A single cysteine, set in a helix among small and nonpolar side chains, marks the binding site on our target, a DUF4259 domain-containing protein from Micromonosporaceae. A 63-residue minibinder meets this surface with its first and second helices. Nothing here is measured: all structures and binding effects are computed predictions.

Target sequence: MIHDERMQRDPALVRIQEAVALWSVGQVTAAELVSLGCELLVAGFDGMNLAMLAGVHARNADEEVPDLLEAALDDVGLRHYPAGSDAGLEAALSIMASRVLAGRMSPMDLATWAHSTIGHDRLPIAERLVDLDDVYDTLEYIDMTEQDLDNEILAEARRITAIAGDSGSSTHPFPTS

Starting binder: MSERARRKIRRLLDALARSRSPEITAALIRQLIQLLEEDDAFSPEEIEEVLEEIEEILREAAR

Structure prediction before any mutation:
């Protein structure tokens, strides 16, 4: 109900929401979540559970954060992604695809990440991207350049981010009345 | 201390001065202490200065 547009407006909320998705797939550490919780306090957000999260010592984060995270996110109206969840994989995929499109990550790195992290037969939305990682090892045998493959991966990244945008709002135009 | 660490300390101290919540105050103090404990970041003089500033903030909040 209350989370869609506000998450995208505050940089501190955006950073921790992305970090939780990436944590759920093993790409962000629990100690990084503690640090980002503290950044929320610096930005002026409050909540007892958020404060408990932000007060965790980095050396204890792996043990303590999983038990505190959902309640801390509830304090600020953010979505929790449990470790290993399909929802977390989908969110992480959308984040990584956006990074490629912004030039912050190479197409090859995206395909390799998707293959190693998601793998075949796990997420239909990611399956083409996972397949494209296999193609990199065969470029010499198929009359295809690295640029051609990069362009196909970028097309997949655009498709994935377009789908993620659709799930956040109603996007089907109606015939006008 | 490094420029990045100095900026983080300043941001945490500013937030501490604004805090209206004992829970948030405790969390910010824990994070400040953890940052000061990092082996390579701060001289004893820098640590002393930050600790004195924390005490001053807390003293003013008690008024």
């Amino acid at each position: 109900m209350i989370h869609d547009e506000r998450m995208q407006r505050d940089p501190a909320l955006v950073r921790i929401q992305e970090a939780v998705a990436l944590w759920s797939v093993g790409q962000v550490t629990a100690a990084e979540l503690v640090s980002l919780g503290c950044e929320l306090l610096v930005a002026g957000f409050d909540g007892m559970n958020l404060a408990m999260l932000a007060g965790v010592h980095a050396r204890n984060a792996d043990e303590e954060v999983p038990d505190l995270l959902e309640a801390a996110l509830d304090d600020v109206g953010l979505r929790h992604y449990p470790a290993g969840s399909d929802a977390g994989l989908e969110a992480a995929l959308s984040i990584m695809a956006s990074r490629v499109l912004a030039g912050r990550m190479s197409p090859m790195d995206l395909a390799t990440w998707a293959h190693s992290t998601i793998g075949h037969d796990r997420l239909p939305i990611a399956e083409r991207l996972v397949d494209l990682d296999d193609v990199y090892d065969t470029l010499e045998y198929i009359d295809m350049t690295e640029q051609d493959l990069d362009n196909e991966i970028l097309a997949e990244a655009r498709r994935i981010t377009a789908i993620a945008g659709d799930s956040g709002s109603s996007t089907h135009p109606f015939p006008t009345s | 201390m490094s420029e990045r660490a100095r900026r983080k300390i300043r941001r945490l101290l500013d937030a501490l001065a604004r805090s209206r919540s004992p829970e948030i105050t405790a969390a910010l103090i824990r994070q400040l202490i953890q940052l000061l404990e990092e082996d390579d970041a701060f001289s004893p003089e820098e640590i002393e200065e930050v600790l004195e500033e924390i005490e001053e903030i807390l003293r003013e909040a008690a008024r």

Each trial mutates the baseline, meaning the best binder so far. Residues belong to the binder unless identified as the target's.

Problem: What does R11→V/R18→W/A27→E, spanning both contacting helices, do to the starting design?

Solution: Predicted affinity falls sharply. In the baseline, R11 rests against target V42, R18 hydrogen-bonds to that valine's backbone, and A27 fits against target A51 and A54. The variant cannot be placed reliably. Glutamate plausibly brings too much bulk and charge to the alanine patch, though the lost arginines may also matter.

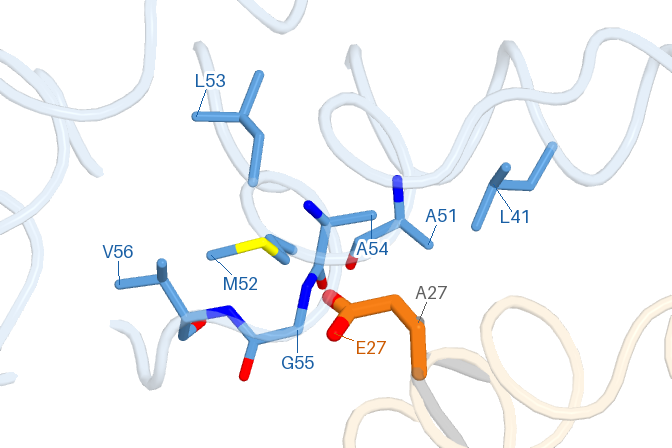
A27→E laid onto the earlier pose, with the old side chain gray, the new one orange, and target residues including A51 and A54 blue. Each close-up shows one of several predicted models, with close polar atoms joined by dashes; the text counts only contacts that most of the models share.

Problem: How does Q34→E/E37→R, which rearranges charge on the second helix, fare?

Solution: It is strongly disfavored by the calculation. Q34 lies against target H57 and A58, hydrogen-bonding to the histidine and to the alanine's backbone, while E37 only grazes target H57. No dependable pose remains. Glutamate lacks glutamine's hydrogen-bond donor, a possible cause that cannot be separated from the new arginine.

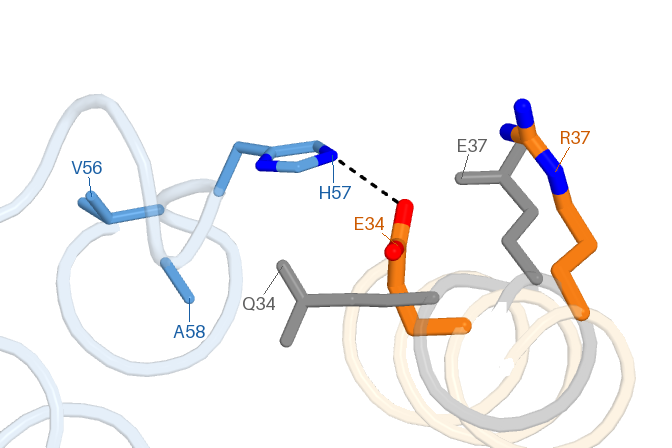
Q34→E/E37→R beside target V56, H57 and A58.

Problem: What if the same positions receive Q34→R/E37→I?

Solution: The modelled interface deteriorates severely, and the binder's placement is again uncertain. Arginine can donate hydrogen bonds, but it is longer than glutamine and charged, so it may not reproduce the fit at target H57 and A58. Replacing the peripheral E37 could contribute too.

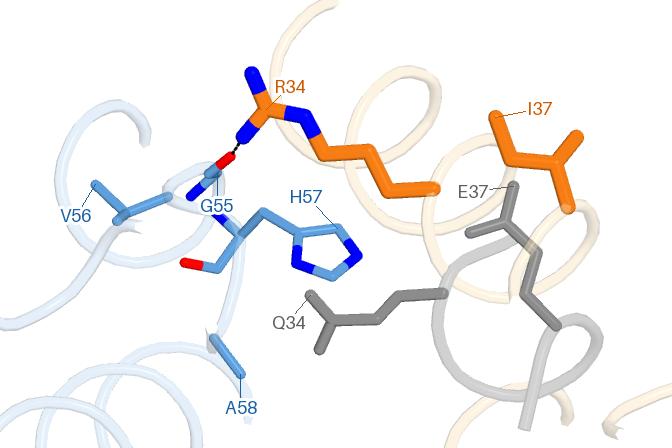
Q34→R/E37→I with target G55, V56, H57 and A58.

Problem: Does A27→N/E37→M, placing neutral side chains on the second helix, help or hurt?

Solution: The pair is predicted to diminish binding greatly. With no trustworthy pose, new contacts cannot be read. Asparagine is larger and more polar than alanine, and its amide may lack room or partners against target A51 and A54. The methionine's share is unknown.

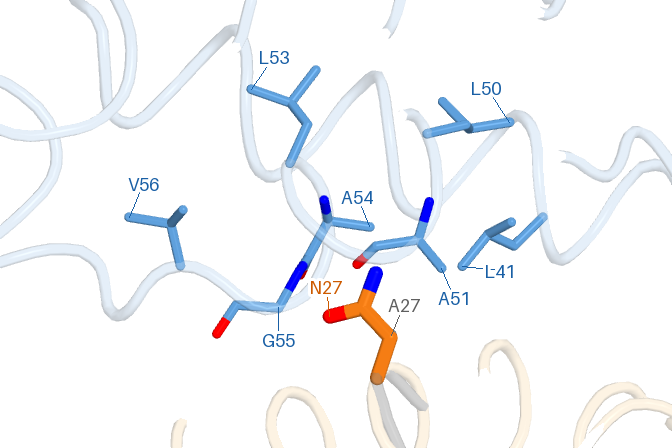
A27→N laid onto the earlier pose, near target L41, A51, A54 and G55.

Problem: What follows from E23→Y, near the beginning of the second helix?

Solution: Predicted affinity rises. E23 only brushes target M48 and A51, whereas Y23 packs against target M48. An aromatic ring offers methionine a broad, polarizable face, which probably suits it better than a carboxylate does. Y23 joins the baseline.

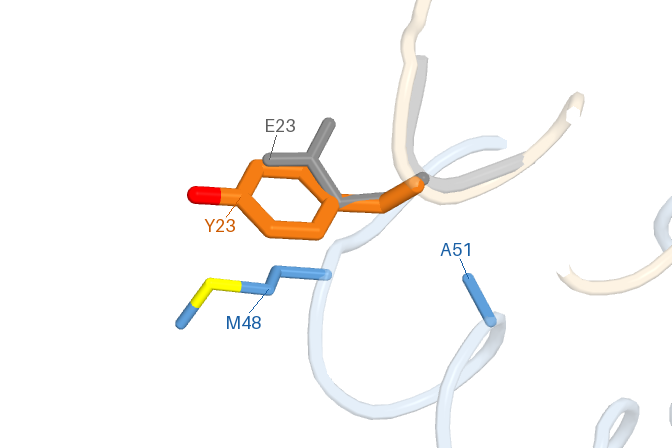
E23→Y beside target M48 and A51.

Problem: How does the binder respond to K8→R/A27→M, with a mutation in each contacting helix?

Solution: The calculation heavily disfavors it and finds no convincing placement. K8 scarcely reaches target S35, and arginine preserves its charge. Suspicion therefore leans toward M27, which is nonpolar but may be too long for the space against target A51 and A54. The trial isolates neither mutation.

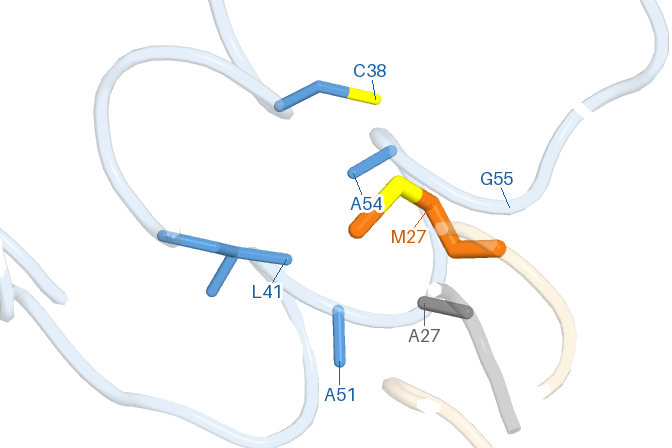
A27→M among target C38, L41, A51, A54 and G55.

Problem: What happens with R18→H/R30→H, which exchanges an arginine for histidine on each helix?

Solution: Predicted affinity drops steeply. R18 reaches the backbone of target V42 and R30 lies over target G55, but the variant has no reliable pose. Histidine, shorter and mostly neutral, may fail to span these gaps or may fit its ring poorly.

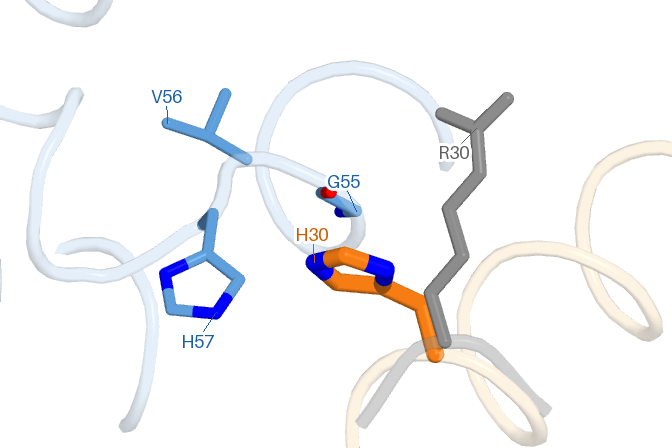
R30→H near target G55, V56 and H57.

Problem: Where does R18→S/Q34→F lead, shrinking one side chain and making another aromatic?

Solution: The modelled interface deteriorates, though a pose survives. S18 loses the hydrogen bond to target V42. F34 still leans on target H57 but cannot make glutamine's hydrogen bonds to that loop. R30 gains a bond to the backbone of target G55, apparently too little to compensate.

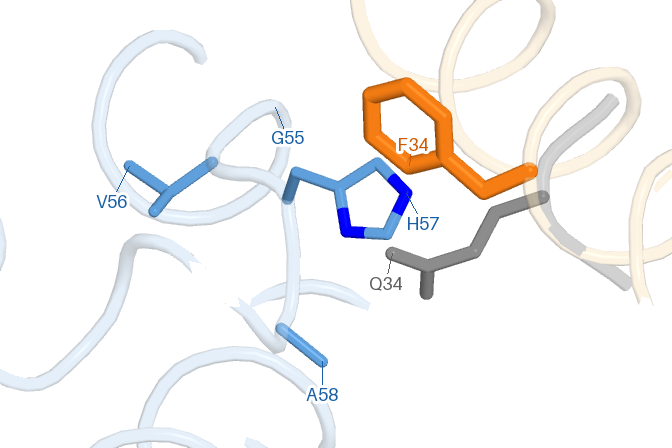
Q34→F with target G55, V56, H57 and A58.

Problem: What is the effect of R11→E/A27→I/E37→H, which alters both charge and shape?

Solution: It is predicted to diminish binding severely, leaving the pose unresolved. In this baseline, R11 forms a salt bridge with target E39 and touches target V42, so glutamate could turn attraction into repulsion. Branched isoleucine may also crowd target A51 and A54, consistent with the earlier enlargements of A27.

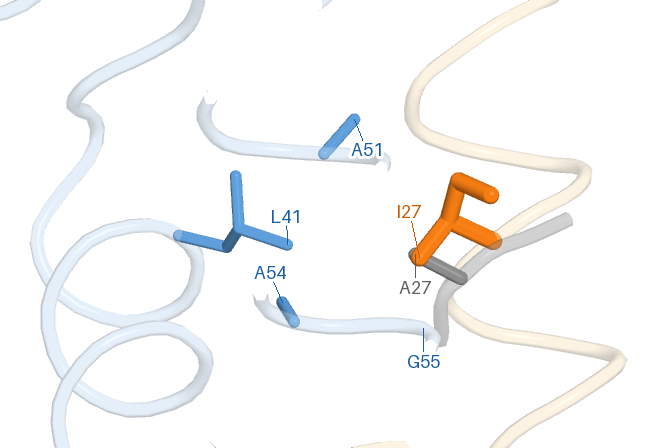
A27→I facing target L41, A51, A54 and G55.

Problem: How does K8→F/L12→I, on neighboring turns of the first helix, compare with the baseline?

Solution: The modelled interface improves. Where K8 merely skims target S35, F8 packs against target C38 and E39. I12 turns leucine's glancing contact with target C38 and V42 into closer packing. Better nonpolar coverage around the cysteine is a likely explanation, although the credit cannot be divided. Both mutations are carried forward.

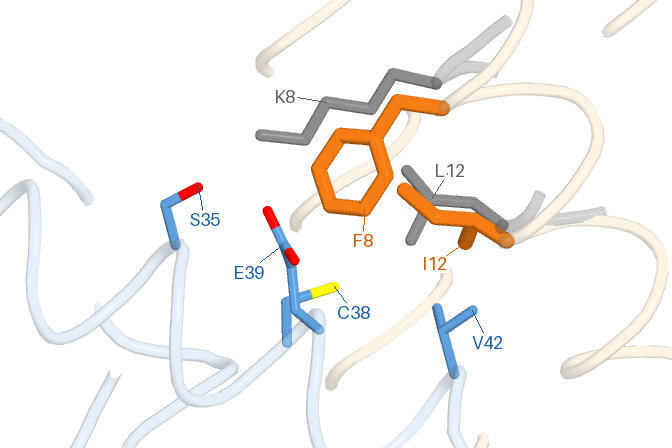
K8→F/L12→I with target S35, C38, E39 and V42.

Problem: What does I12→P do within the first helix?

Solution: Predicted affinity falls a long way. I12 sits against target C38 and V42, while the proline variant has no credible docked position. Proline lacks the backbone NH that a helix needs, so it probably distorts the helix as well as removing packing surface.

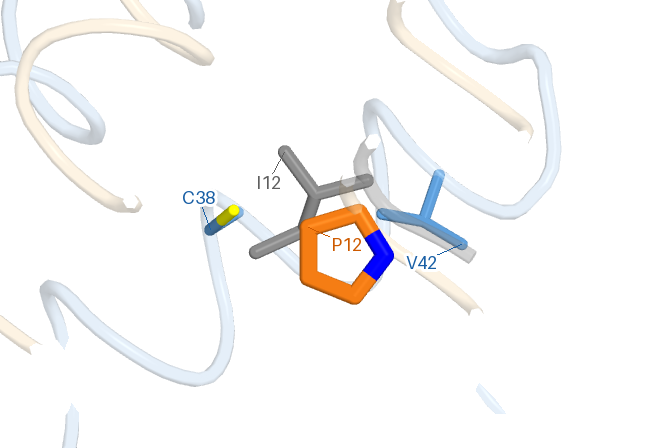
I12→P beside target C38 and V42.

Problem: One residue earlier, what comes of R11→H?

Solution: The mutation is disfavored by the calculation. Both side chains pack against target V42, so the contacts do not explain the result. Arginine pairs with target E39 in some of the models, and a weaker attraction to that acid is one possibility.

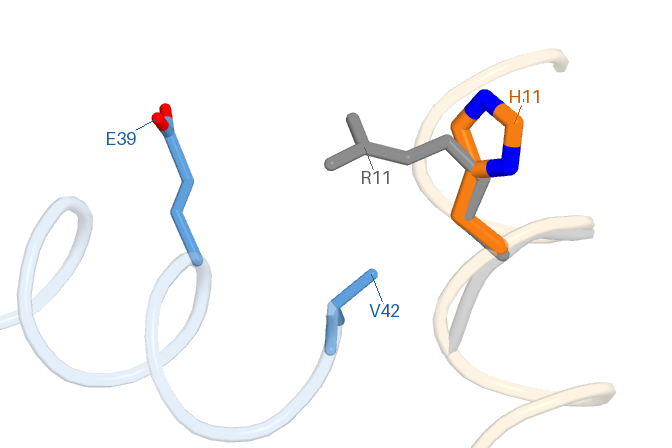
R11→H near target E39 and V42.

Problem: How does the first helix take A15→V, a modest increase in nonpolar bulk?

Solution: The modelled interface deteriorates greatly. V15 touches target V42 as alanine does, and F8 now reaches it too. However, I12 loses target C38, and R18 loses its bond to the backbone of target V42. The extra bulk seems to shift the helix at the expense of neighboring contacts.

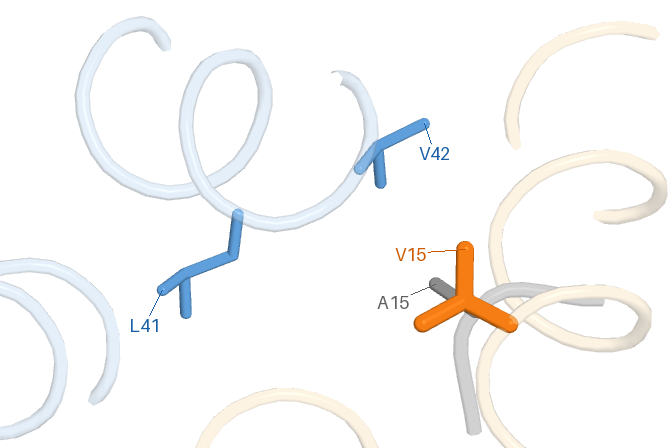
A15→V next to target L41 and V42.

Problem: What results from R7→G/I24→T/R30→T, which puts smaller residues on both helices?

Solution: The combination is predicted to boost binding. Position 7 has no lasting target contact before or after. T24 keeps isoleucine's contact with target L41 but not with target D46, and T30 only grazes target G55, where arginine packs. These losses do not explain the gain, though withdrawing a nonpolar group from an aspartate might help. All three mutations enter the baseline.

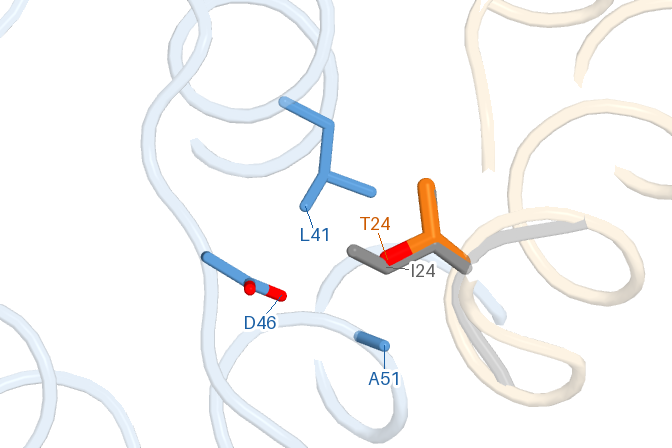
I24→T with target L41, D46 and A51.

Problem: What does T25→M, a longer side chain on the second helix, bring?

Solution: Predicted affinity is essentially unchanged, and the baseline keeps T25. Neither side chain engages the target steadily. Q34 loses its hydrogen bond to target H57 in this variant, which suggests that this particular bond is not decisive by itself.

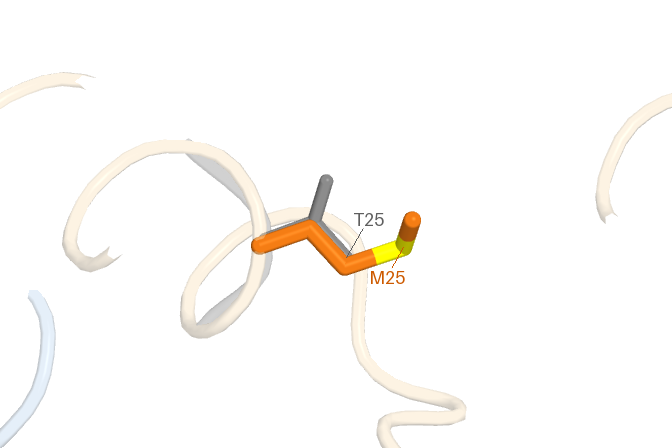
T25→M, with no target residue near enough to draw.

Problem: How does R11→I/R18→V/Q31→V, replacing polar side chains with branched nonpolar ones, turn out?

Solution: It is strongly disfavored by the calculation, and no pose can be trusted. R11 pairs with target E39, R18 bonds to the backbone of target V42, and Q31 packs against target C38 while bonding to the backbone of target A54 and V56. The new side chains can make none of these polar links, a likely reason for their joint cost.

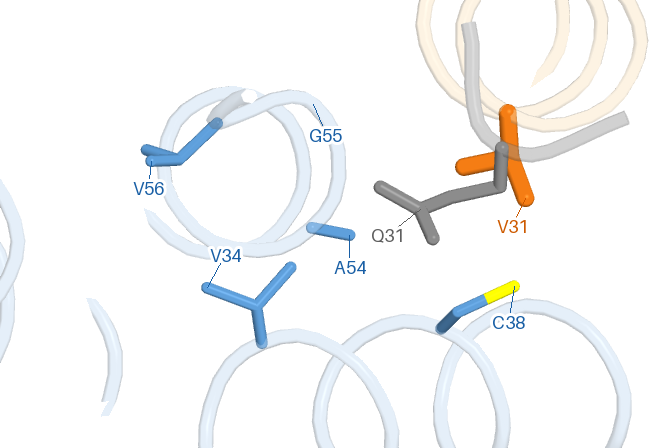
Q31→V among target V34, C38, A54, G55 and V56.

Problem: What is the outcome of L32→A/L35→I, trimming one second-helix leucine and reshaping another?

Solution: The calculation has no clear preference, so the baseline stands. Neither position holds a steady contact with the target in either design, which probably accounts for the tolerance.

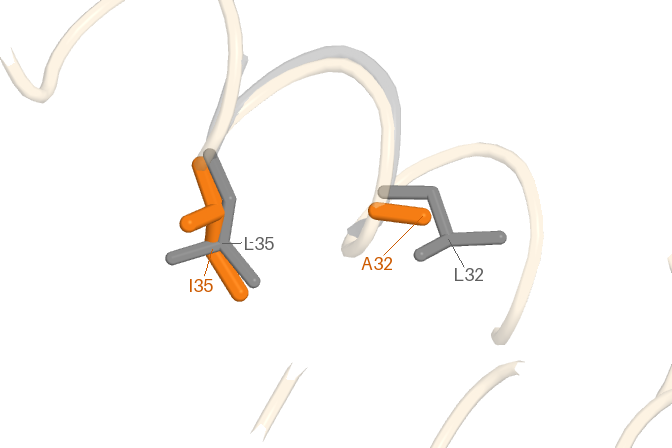
L32→A/L35→I, with no target residue close enough to show.

The best design overall carries R7→G/K8→F/L12→I/E23→Y/I24→T/R30→T. It is strongly favored over the start by the calculation, and its interface is modelled with confidence.

Final binder: MSERARGFIRRILDALARSRSPYTTAALITQLIQLLEEDDAFSPEEIEEVLEEIEEILREAAR

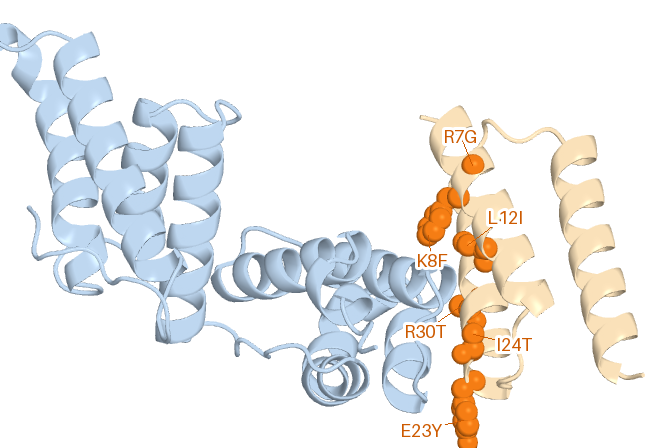
The whole final complex, with the target pale blue, the binder pale orange, and side chains that differ from the start as orange spheres.

For this target, the predictions favor closely fitted nonpolar packing: F8 and I12 around target C38, an aromatic Y23 against target M48, and T24 and L28 against target L41. Among the gains, only that of Y23 is isolated by a single mutation.

They also favor polar side chains with the reach to meet specific partners. R11 pairs with target E39, R18 bonds to the backbone of target V42, Q31 to the backbone of target A54 and V56, and Q34 to target H57 and the backbone of target A58. Support for the last three comes from combined mutations.

Where the helices approach the target closely, the predictions favor alanine: A15 against target V42, and A27 against target A51 and A54, although position 27 is never changed alone. They argue against added bulk at those spots, proline within the first helix, and trading away the arginines and glutamines that form the polar links.